User: The target is the CHC2 zinc finger domain-containing protein from Bacteroidales.

Target sequence: MMNIEHIKSLSLKDYLANKGYYPVKEYTTYGMYRSPFREESSPSFKVDYRANLWYDFGRGEGGSIIDLVMKLHGCTLSQSIGLLENRVRLALLRRTTLNDR

Starting binder: SNLARVTSILKIRIAFIPTSTDDEITMIVKNLAAKLKNTKNKEIKPVIKKLRKRVKNGNFNKEKIIKLLRKLLKAVEKELEEEEEEEEQ

Here is the predicted structure of the unmutated complex.
Amino acid sequence: MMNIEHIKSLSLKDYLANKGYYPVKEYTTYGMYRSPFREESSPSFKVDYRANLWYDFGRGEGGSIIDLVMKLHGCTLSQSIGLLENRVRLALLRRTTLNDR
Amino acid sequence: SNLARVTSILKIRIAFIPTSTDDEITMIVKNLAAKLKNTKNKEIKPVIKKLRKRVKNGNFNKEKIIKLLRKLLKAVEKELEEEEEEEEQ
Repeated sequence: MMNIEHIKSLSLKDYLANKGYYPVKEYTTYGMYRSPFREESSPSFKVDYRANLWYDFGRGEGGSIIDLVMKLHGCTLSQSIGLLENRVRLALLRRTTLNDR
Repeated sequence: SNLARVTSILKIRIAFIPTSTDDEITMIVKNLAAKLKNTKNKEIKPVIKKLRKRVKNGNFNKEKIIKLLRKLLKAVEKELEEEEEEEEQ
């Protein structure tokens, strides 16, 4: 149903917000977050909103939303795509049920 | 392999330079130099040395940094291709 290019276009910012991660410092085109990979006080995880890419300056690692899901869940590419497709379906379901409160 | 991992992250690092602060560029260069410190590759070492010298001297012209990083990417990709060919024999 979804191809890889569509999945890569899913917003990193929205994904992180749904996981409870919010920028500590935010600018127009990017945000600085505390790393989702470890506890830290100073933000070292950058999300470029235009490129829709992340870079963790503390680890020297970065990538797309697919790479983030793979690293967070310790899973394969195929599994990460499945998880991302499921979150899209759940988001659509929540939109229809919010109006039915 | 280690070289394939360096290639992948190097493409990401190049993408982040346009929005990077001077400190962020310094961290990128230091991390990259650490990952490649044991290289014997004659094309890689001089590029790393130039990158380190530029950040040490406060030279953060993004166009020149990107040019050096792309040169480094080409050198690493060439070494990776040679490594893969030897393994297939």

All structures and binding effects discussed here are computed predictions, not measurements.

What does p.Phe16Arg/p.Glu24Phe do to the binder?

Advisor: Predicted binding is far weaker. Originally, binder Phe16 lies against target Lys46, Asp48, Leu53, Trp54 and Tyr55, while binder Glu24 forms a salt bridge with that lysine. The variant cannot be placed reliably, perhaps because it buries a charge while removing the bridge.

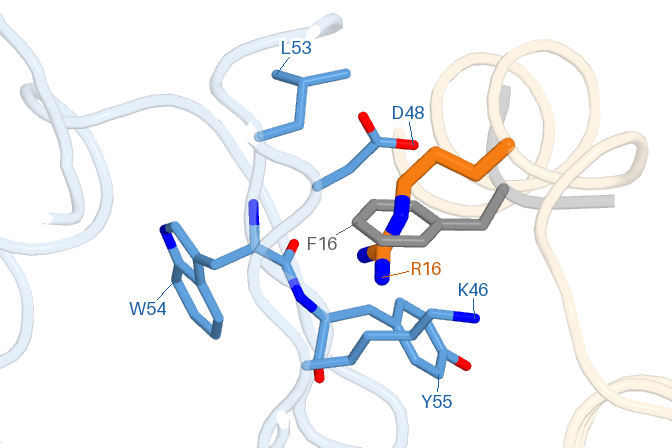
Binder p.Phe16Arg (old side chain gray, new orange) is overlaid on the starting pose beside target Lys46, Asp48 and Tyr55 (blue). Dashes in these pictures mark polar contacts in a single prediction; only those that persist from model to model count as bonds in the text.

User: What about p.Phe16Met/p.Thr19Ile?

Advisor: It comes out far behind the start in the prediction. Binder Thr19, on helix 1, normally hydrogen-bonds through its backbone to target Lys46. Without a dependable model of the new complex, neither substitution can be singled out.

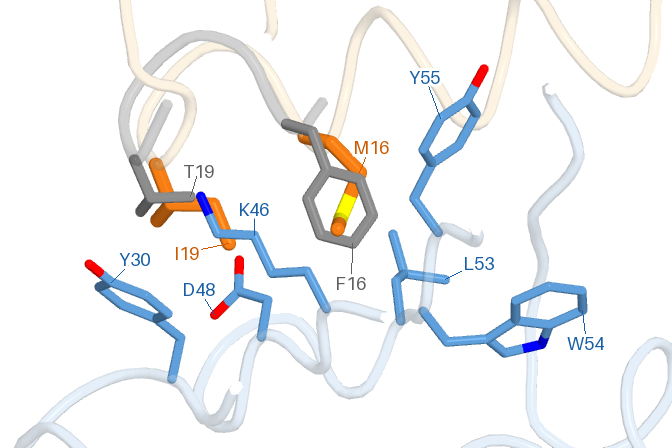
Binder p.Phe16Met/p.Thr19Ile appears with target Tyr30, Lys46 and Tyr55.

User: And p.Glu24Gln/p.Asn31His, on helix 2?

Advisor: Computed binding goes up, making this the current lead. Binder Gln24 trades the salt bridge to target Lys46 for a hydrogen bond and stays against target Phe57. Binder Asn31 only grazes target Gly60, whereas histidine contacts target Tyr55, Phe57 and Gly60, hydrogen-bonding to the tyrosine and the Phe57 backbone. That fuller fit may explain the gain, though the substitutions are not separated.

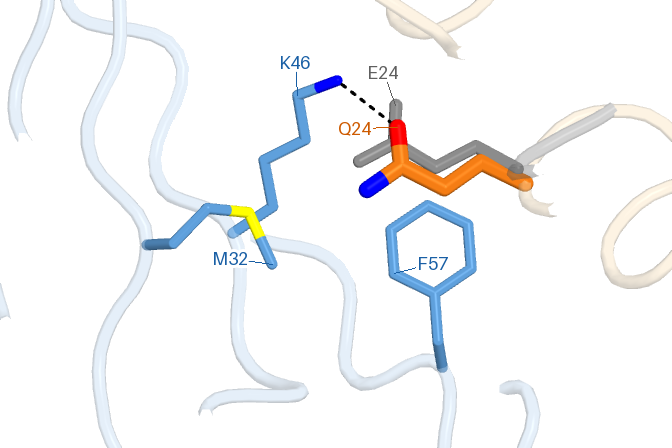
Binder p.Glu24Gln is shown with target Met32, Lys46 and Phe57.

User: How does p.Phe16Gln/p.Ile28Leu compare?

Advisor: Predicted affinity falls sharply, and no reliable binding mode emerges. Glutamine may be too polar for the surface that binder Phe16 covers, and leucine could alter how binder position 28 meets target Tyr55 and Phe57.

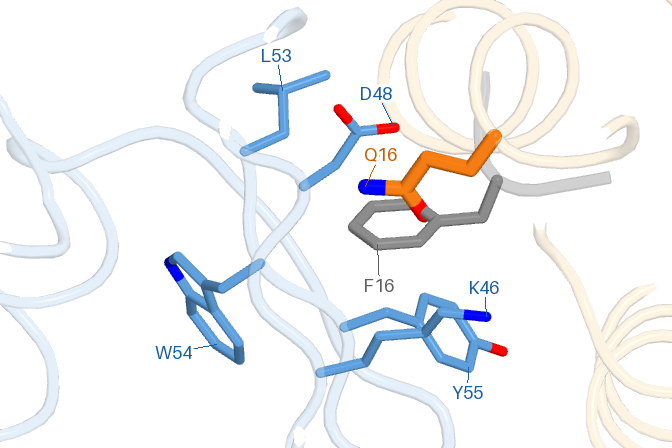
Binder p.Phe16Gln is overlaid on the lead's pose near target Leu53, Trp54 and Tyr55.

User: What happens with p.Ile28Trp/p.His31Phe?

Advisor: The pair is predicted to impair binding severely. Its placement is uncertain, but tryptophan may crowd target Tyr55 and Phe57, and phenylalanine cannot make the side-chain hydrogen bonds of binder His31.

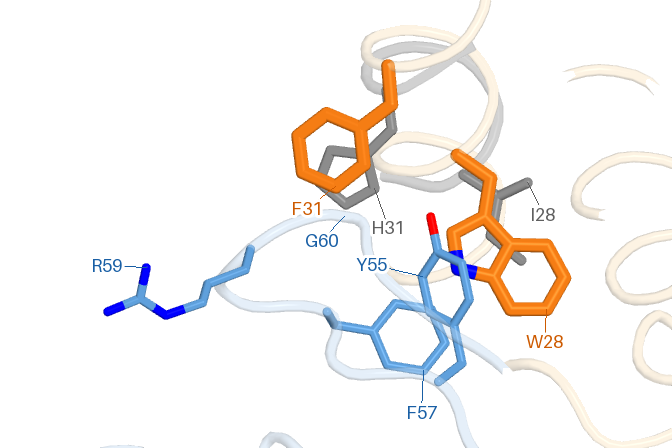
Binder p.Ile28Trp/p.His31Phe is superimposed on the lead beside target Tyr55, Phe57 and Gly60.

User: And p.Ile9Thr/p.Ser20Arg/p.Ile28Glu/p.His31Phe?

Advisor: Computed binding goes down steeply, leaving no trustworthy complex. Binder Ile9 and Ser20 make little contact in this lead, so likelier causes are the charge at binder position 28, facing target Tyr55 and Phe57, and the loss of histidine's hydrogen bonds.

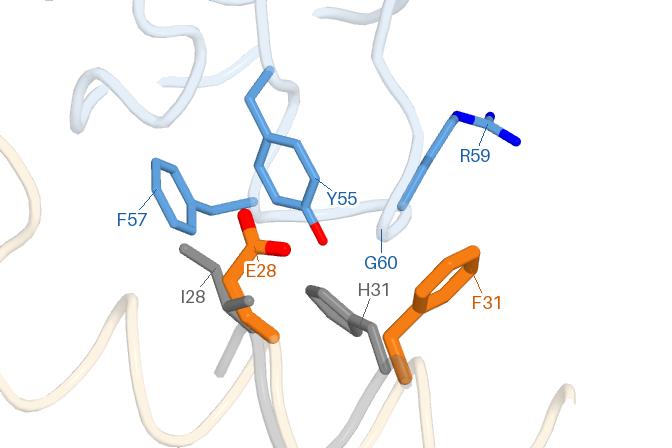
Binder p.Ile28Glu/p.His31Phe is overlaid on the lead near target Tyr55, Phe57 and Arg59.

User: What does p.Ile28Met/p.Lys71Leu do?

Advisor: Predicted affinity rises, and both substitutions join the current lead. Binder Met28 still meets target Tyr55 and Phe57, while Leu71, on binder helix 4, makes no lasting target contact. Binder Ile9 and Ile12 gain contact with target Glu61 and Leu53, respectively. Binder His31 adds a hydrogen bond to the target Gly58 backbone but loses its Tyr55 bond and Phe57 packing. Flexible methionine may let the helices settle differently.

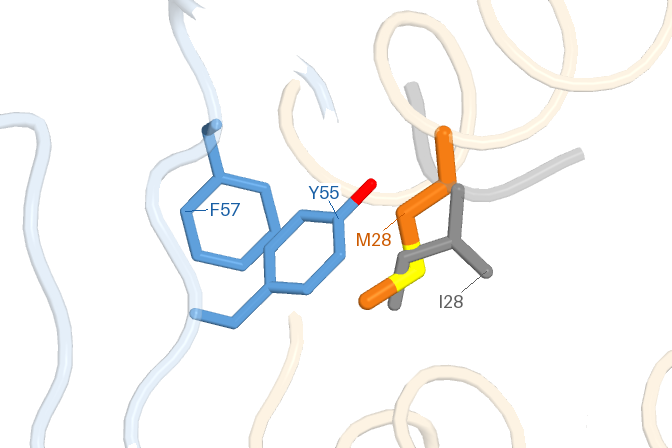
Binder p.Ile28Met appears beside target Tyr55 and Phe57.

User: How about p.Ile12Ala/p.Phe16Met/p.Thr19Ile/p.Thr39Ser?

Advisor: Predicted binding is much weaker, with no clear docking arrangement. Binder Ile12 covers target Leu53, Gly62 and Gly63, a span alanine probably cannot fill. Binder Thr39 has no steady interface role, but the changes at 16 and 19 may contribute.

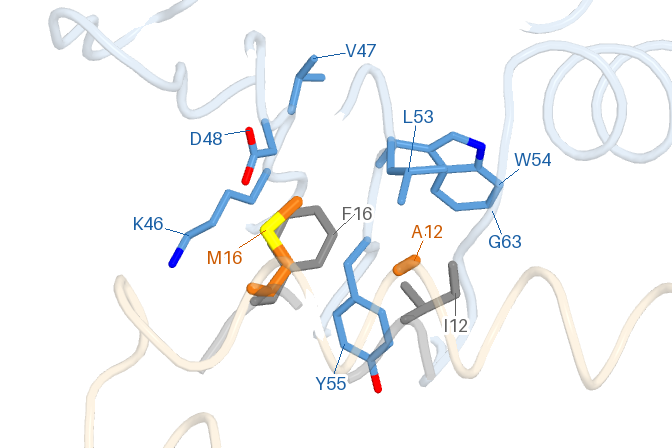
Binder p.Ile12Ala/p.Phe16Met is shown with target Leu53, Tyr55 and Gly63.

User: And just p.Ile12Ala/p.Thr19Ile?

Advisor: This also comes out far behind in the prediction, so keeping binder Phe16 is not enough. The geometry is unresolved, but besides shrinking position 12, the variant removes the binder Thr19 hydroxyl, a hydrogen-bond partner for target Lys46.

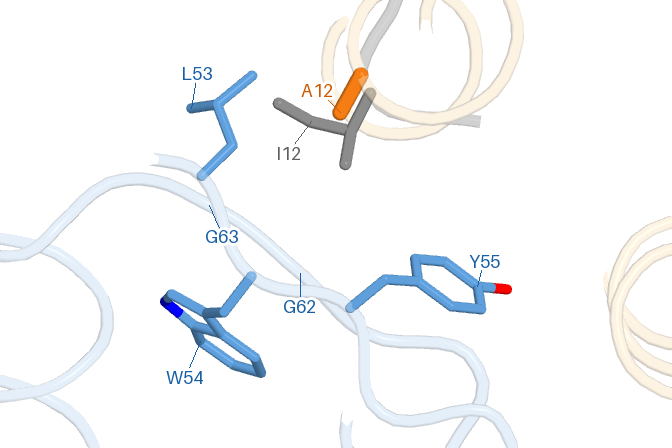
Binder p.Ile12Ala is superimposed on the lead near target Leu53, Gly62 and Gly63.

User: What of p.Arg13Glu/p.Phe16Tyr/p.Ser20Thr/p.Met27Gln?

Advisor: Computed binding goes down. Binder Glu13 keeps arginine's contacts with target Tyr55 but not its hydrogen bond to the Gly60 backbone. Binder Tyr16 bonds to the backbones of target Asp48 and Leu53 while losing packing against Leu53 and Trp54. Binder Thr20 reaches target Phe57 as Gln27 largely withdraws from it. The new polar contacts apparently fail to repay these losses.

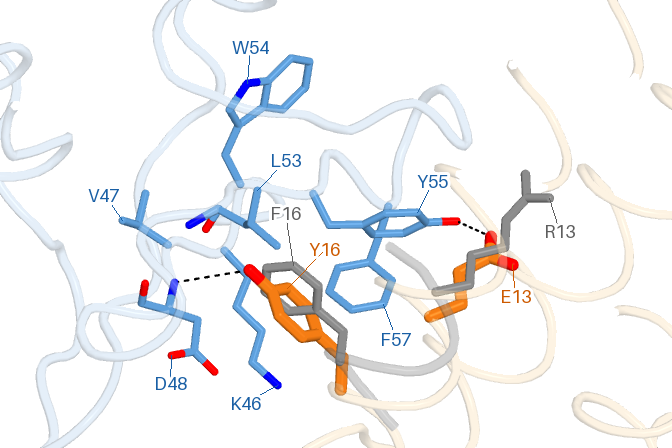
Binder p.Arg13Glu/p.Phe16Tyr appears with target Asp48, Leu53 and Tyr55.

User: How does p.Ile9Thr/p.Ile12Ala fare?

Advisor: Predicted affinity falls a long way. Binder Thr9 hydrogen-bonds to the target Gly62 backbone but leaves Tyr55. Binder Ala12 retains target Gly62 while losing Leu53 and Gly63. Glycines offer no side chain, so the binder probably has to supply the bulk here.

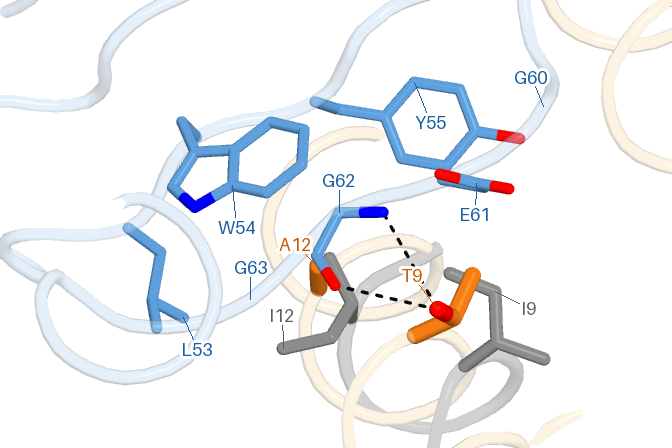
Binder p.Ile9Thr/p.Ile12Ala is drawn with target Leu53, Glu61 and Gly62.

User: And p.Ile9His/p.Ile12Leu/p.Arg13Ile/p.Met28Trp?

Advisor: These are predicted to impair binding greatly. Binder His9 and Trp28 hydrogen-bond to target Tyr55, and binder Leu12 still reaches target Leu53. However, binder Ile13 loses arginine's hold on target Tyr55 and Gly60, and binder His31 loses its bonds to the target backbone. Those anchors may matter more than the added bonds.

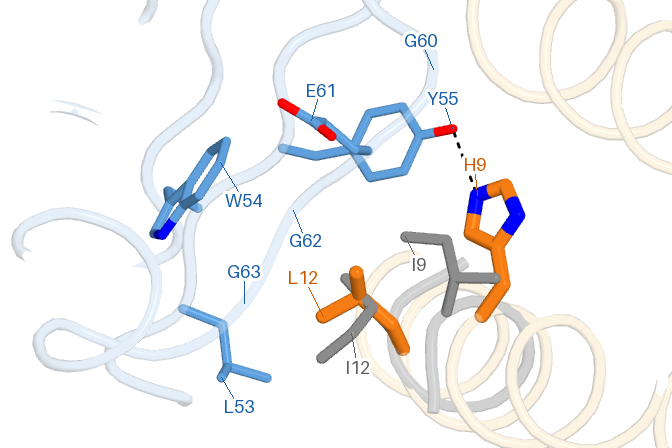
Binder p.Ile9His/p.Ile12Leu appears beside target Leu53, Tyr55 and Gly62.

User: What about p.Arg13Phe/p.Phe16Gln/p.Met27Phe/p.Met28Ile?

Advisor: Predicted binding is far weaker. Binder Phe13 touches target Tyr55 without arginine's hydrogen bonds, and binder Gln16 keeps target Lys46 and Asp48 but leaves Leu53, Trp54 and Tyr55. Binder Phe27 gains target Tyr55, while binder Ile28 disengages. Poorer coverage of the target's hydrophobic strand is a plausible cause.

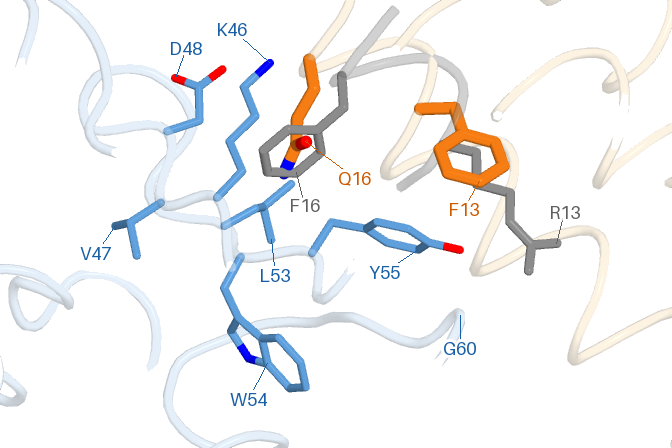
Binder p.Arg13Phe/p.Phe16Gln is shown with target Lys46, Tyr55 and Gly60.

User: What follows from p.Thr19Ile/p.Ser20Phe?

Advisor: Computed binding goes down sharply. In the lead, binder Thr19 rests against target Tyr30 and hydrogen-bonds to Lys46, while binder loop residue Ser20 only brushes target Lys46 and Phe57. The variant has no dependable pose, so its contacts cannot explain the drop.

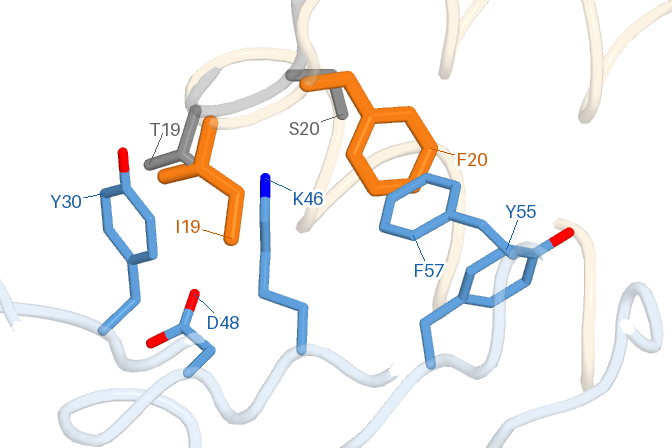
Binder p.Thr19Ile/p.Ser20Phe is overlaid on the lead beside target Tyr30, Lys46 and Phe57.

User: And p.Ile12Ala/p.Glu63Lys?

Advisor: It comes out far behind in the prediction, with its position unsettled. Binder Glu63, on helix 4, has no stable target contact, which points to lost packing between binder Ile12 and target Leu53 and Gly63, although a charge effect remains possible.

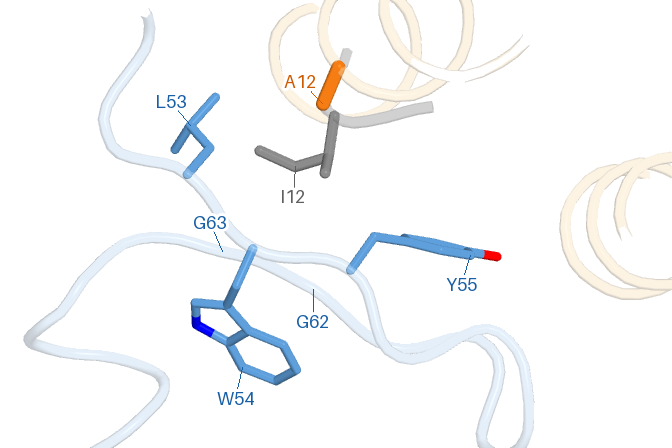
Binder p.Ile12Ala appears with target Leu53, Gly62 and Gly63.

User: How about p.Ile9Thr/p.Phe16Met/p.Thr19Ile/p.Ser20Phe?

Advisor: This combination is predicted to improve binding and becomes the current lead. Binder Met16 covers the same target residues as phenylalanine. Binder Ile19 keeps the backbone hydrogen bond to target Lys46 and nestles against Tyr30, Lys46 and Asp48. Binder Phe20 spans target Lys46, Tyr55 and Phe57, as binder Met28 lets go of Phe57. Binder Thr9 retains only target Glu61.

Each substitution also occurs in a variant that ranks far worse, so context matters. Perhaps flexible Met16 makes room for Ile19 and Phe20, while the new ring compensates for the one removed, but no variant isolates that effect.

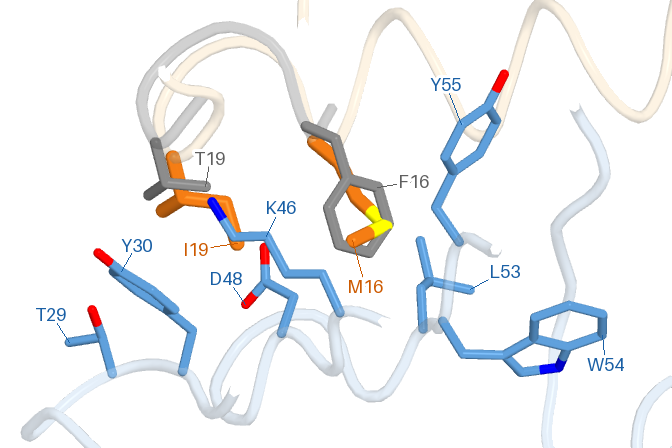
Binder p.Phe16Met/p.Thr19Ile is drawn with target Tyr30, Lys46, Asp48 and Tyr55.

User: What does p.Arg13Gln/p.Gln24Arg do?

Advisor: Predicted affinity falls steeply, and the binder has no convincing placement. Binder Gln13 may be too short to bridge target Tyr55 and Gly60, while binder Arg24 puts a positive charge where glutamine hydrogen-bonds to the positive target Lys46.

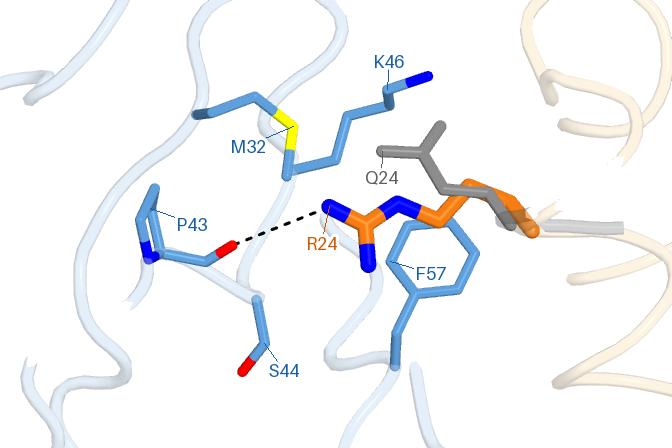
Binder p.Gln24Arg is shown near target Met32, Lys46 and Phe57.

User: And p.Met16Pro/p.Ile19Phe?

Advisor: Predicted binding is much weaker, without a reliable complex to inspect. Proline probably distorts binder helix 1 and sacrifices methionine's broad packing, while phenylalanine may crowd target Tyr30, Lys46 and Asp48.

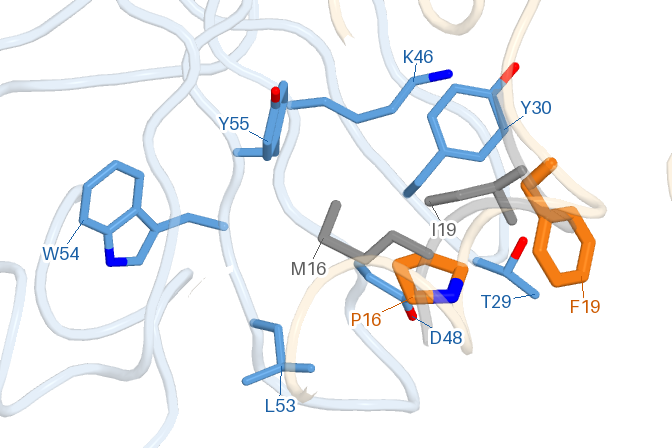
Binder p.Met16Pro/p.Ile19Phe is superimposed on the lead near target Tyr30, Lys46 and Tyr55.

User: Which design is best overall?

Advisor: The current lead, whose predicted binding is far stronger than the start's, with a confidently modelled interface. It carries p.Ile9Thr/p.Phe16Met/p.Thr19Ile/p.Ser20Phe/p.Glu24Gln/p.Ile28Met/p.Asn31His/p.Lys71Leu.

Final binder: SNLARVTSTLKIRIAMIPIFTDDQITMMVKHLAAKLKNTKNKEIKPVIKKLRKRVKNGNFNKEKIIKLLRLLLKAVEKELEEEEEEEEQ

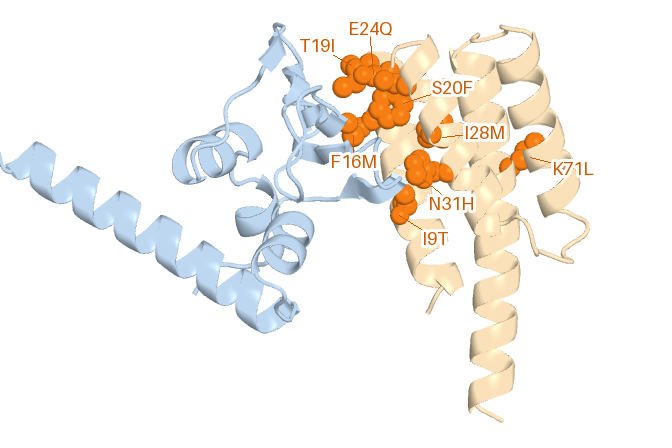
The final complex shows the target in pale blue and the binder in pale orange, with substituted side chains as orange spheres.

User: What does this target want from a binder?

Advisor: The predictions favor hydrophobic cover over target Leu53, Tyr55 and Phe57, edged with hydrogen bonds. On the binder, that means a bulky aliphatic residue such as Ile12, a large nonpolar residue at 16, and methionines at 27 and 28. Met16, Ile19 and Phe20 are favored as a set, alongside Thr9. For polar anchors, they favor binder Arg13 reaching target Tyr55 and Gly60, a hydrogen-bond acceptor such as binder Gln24 beside target Lys46, and binder His31 against the backbone of target Phe57 and Gly58.

They disfavor binders with alanine at 12, replacements for Arg13, arginine, glutamine or proline at 16, arginine at 24, tryptophan or glutamate at 28, or phenylalanine at 31. Because every variant combines substitutions, these individual preferences remain inferences.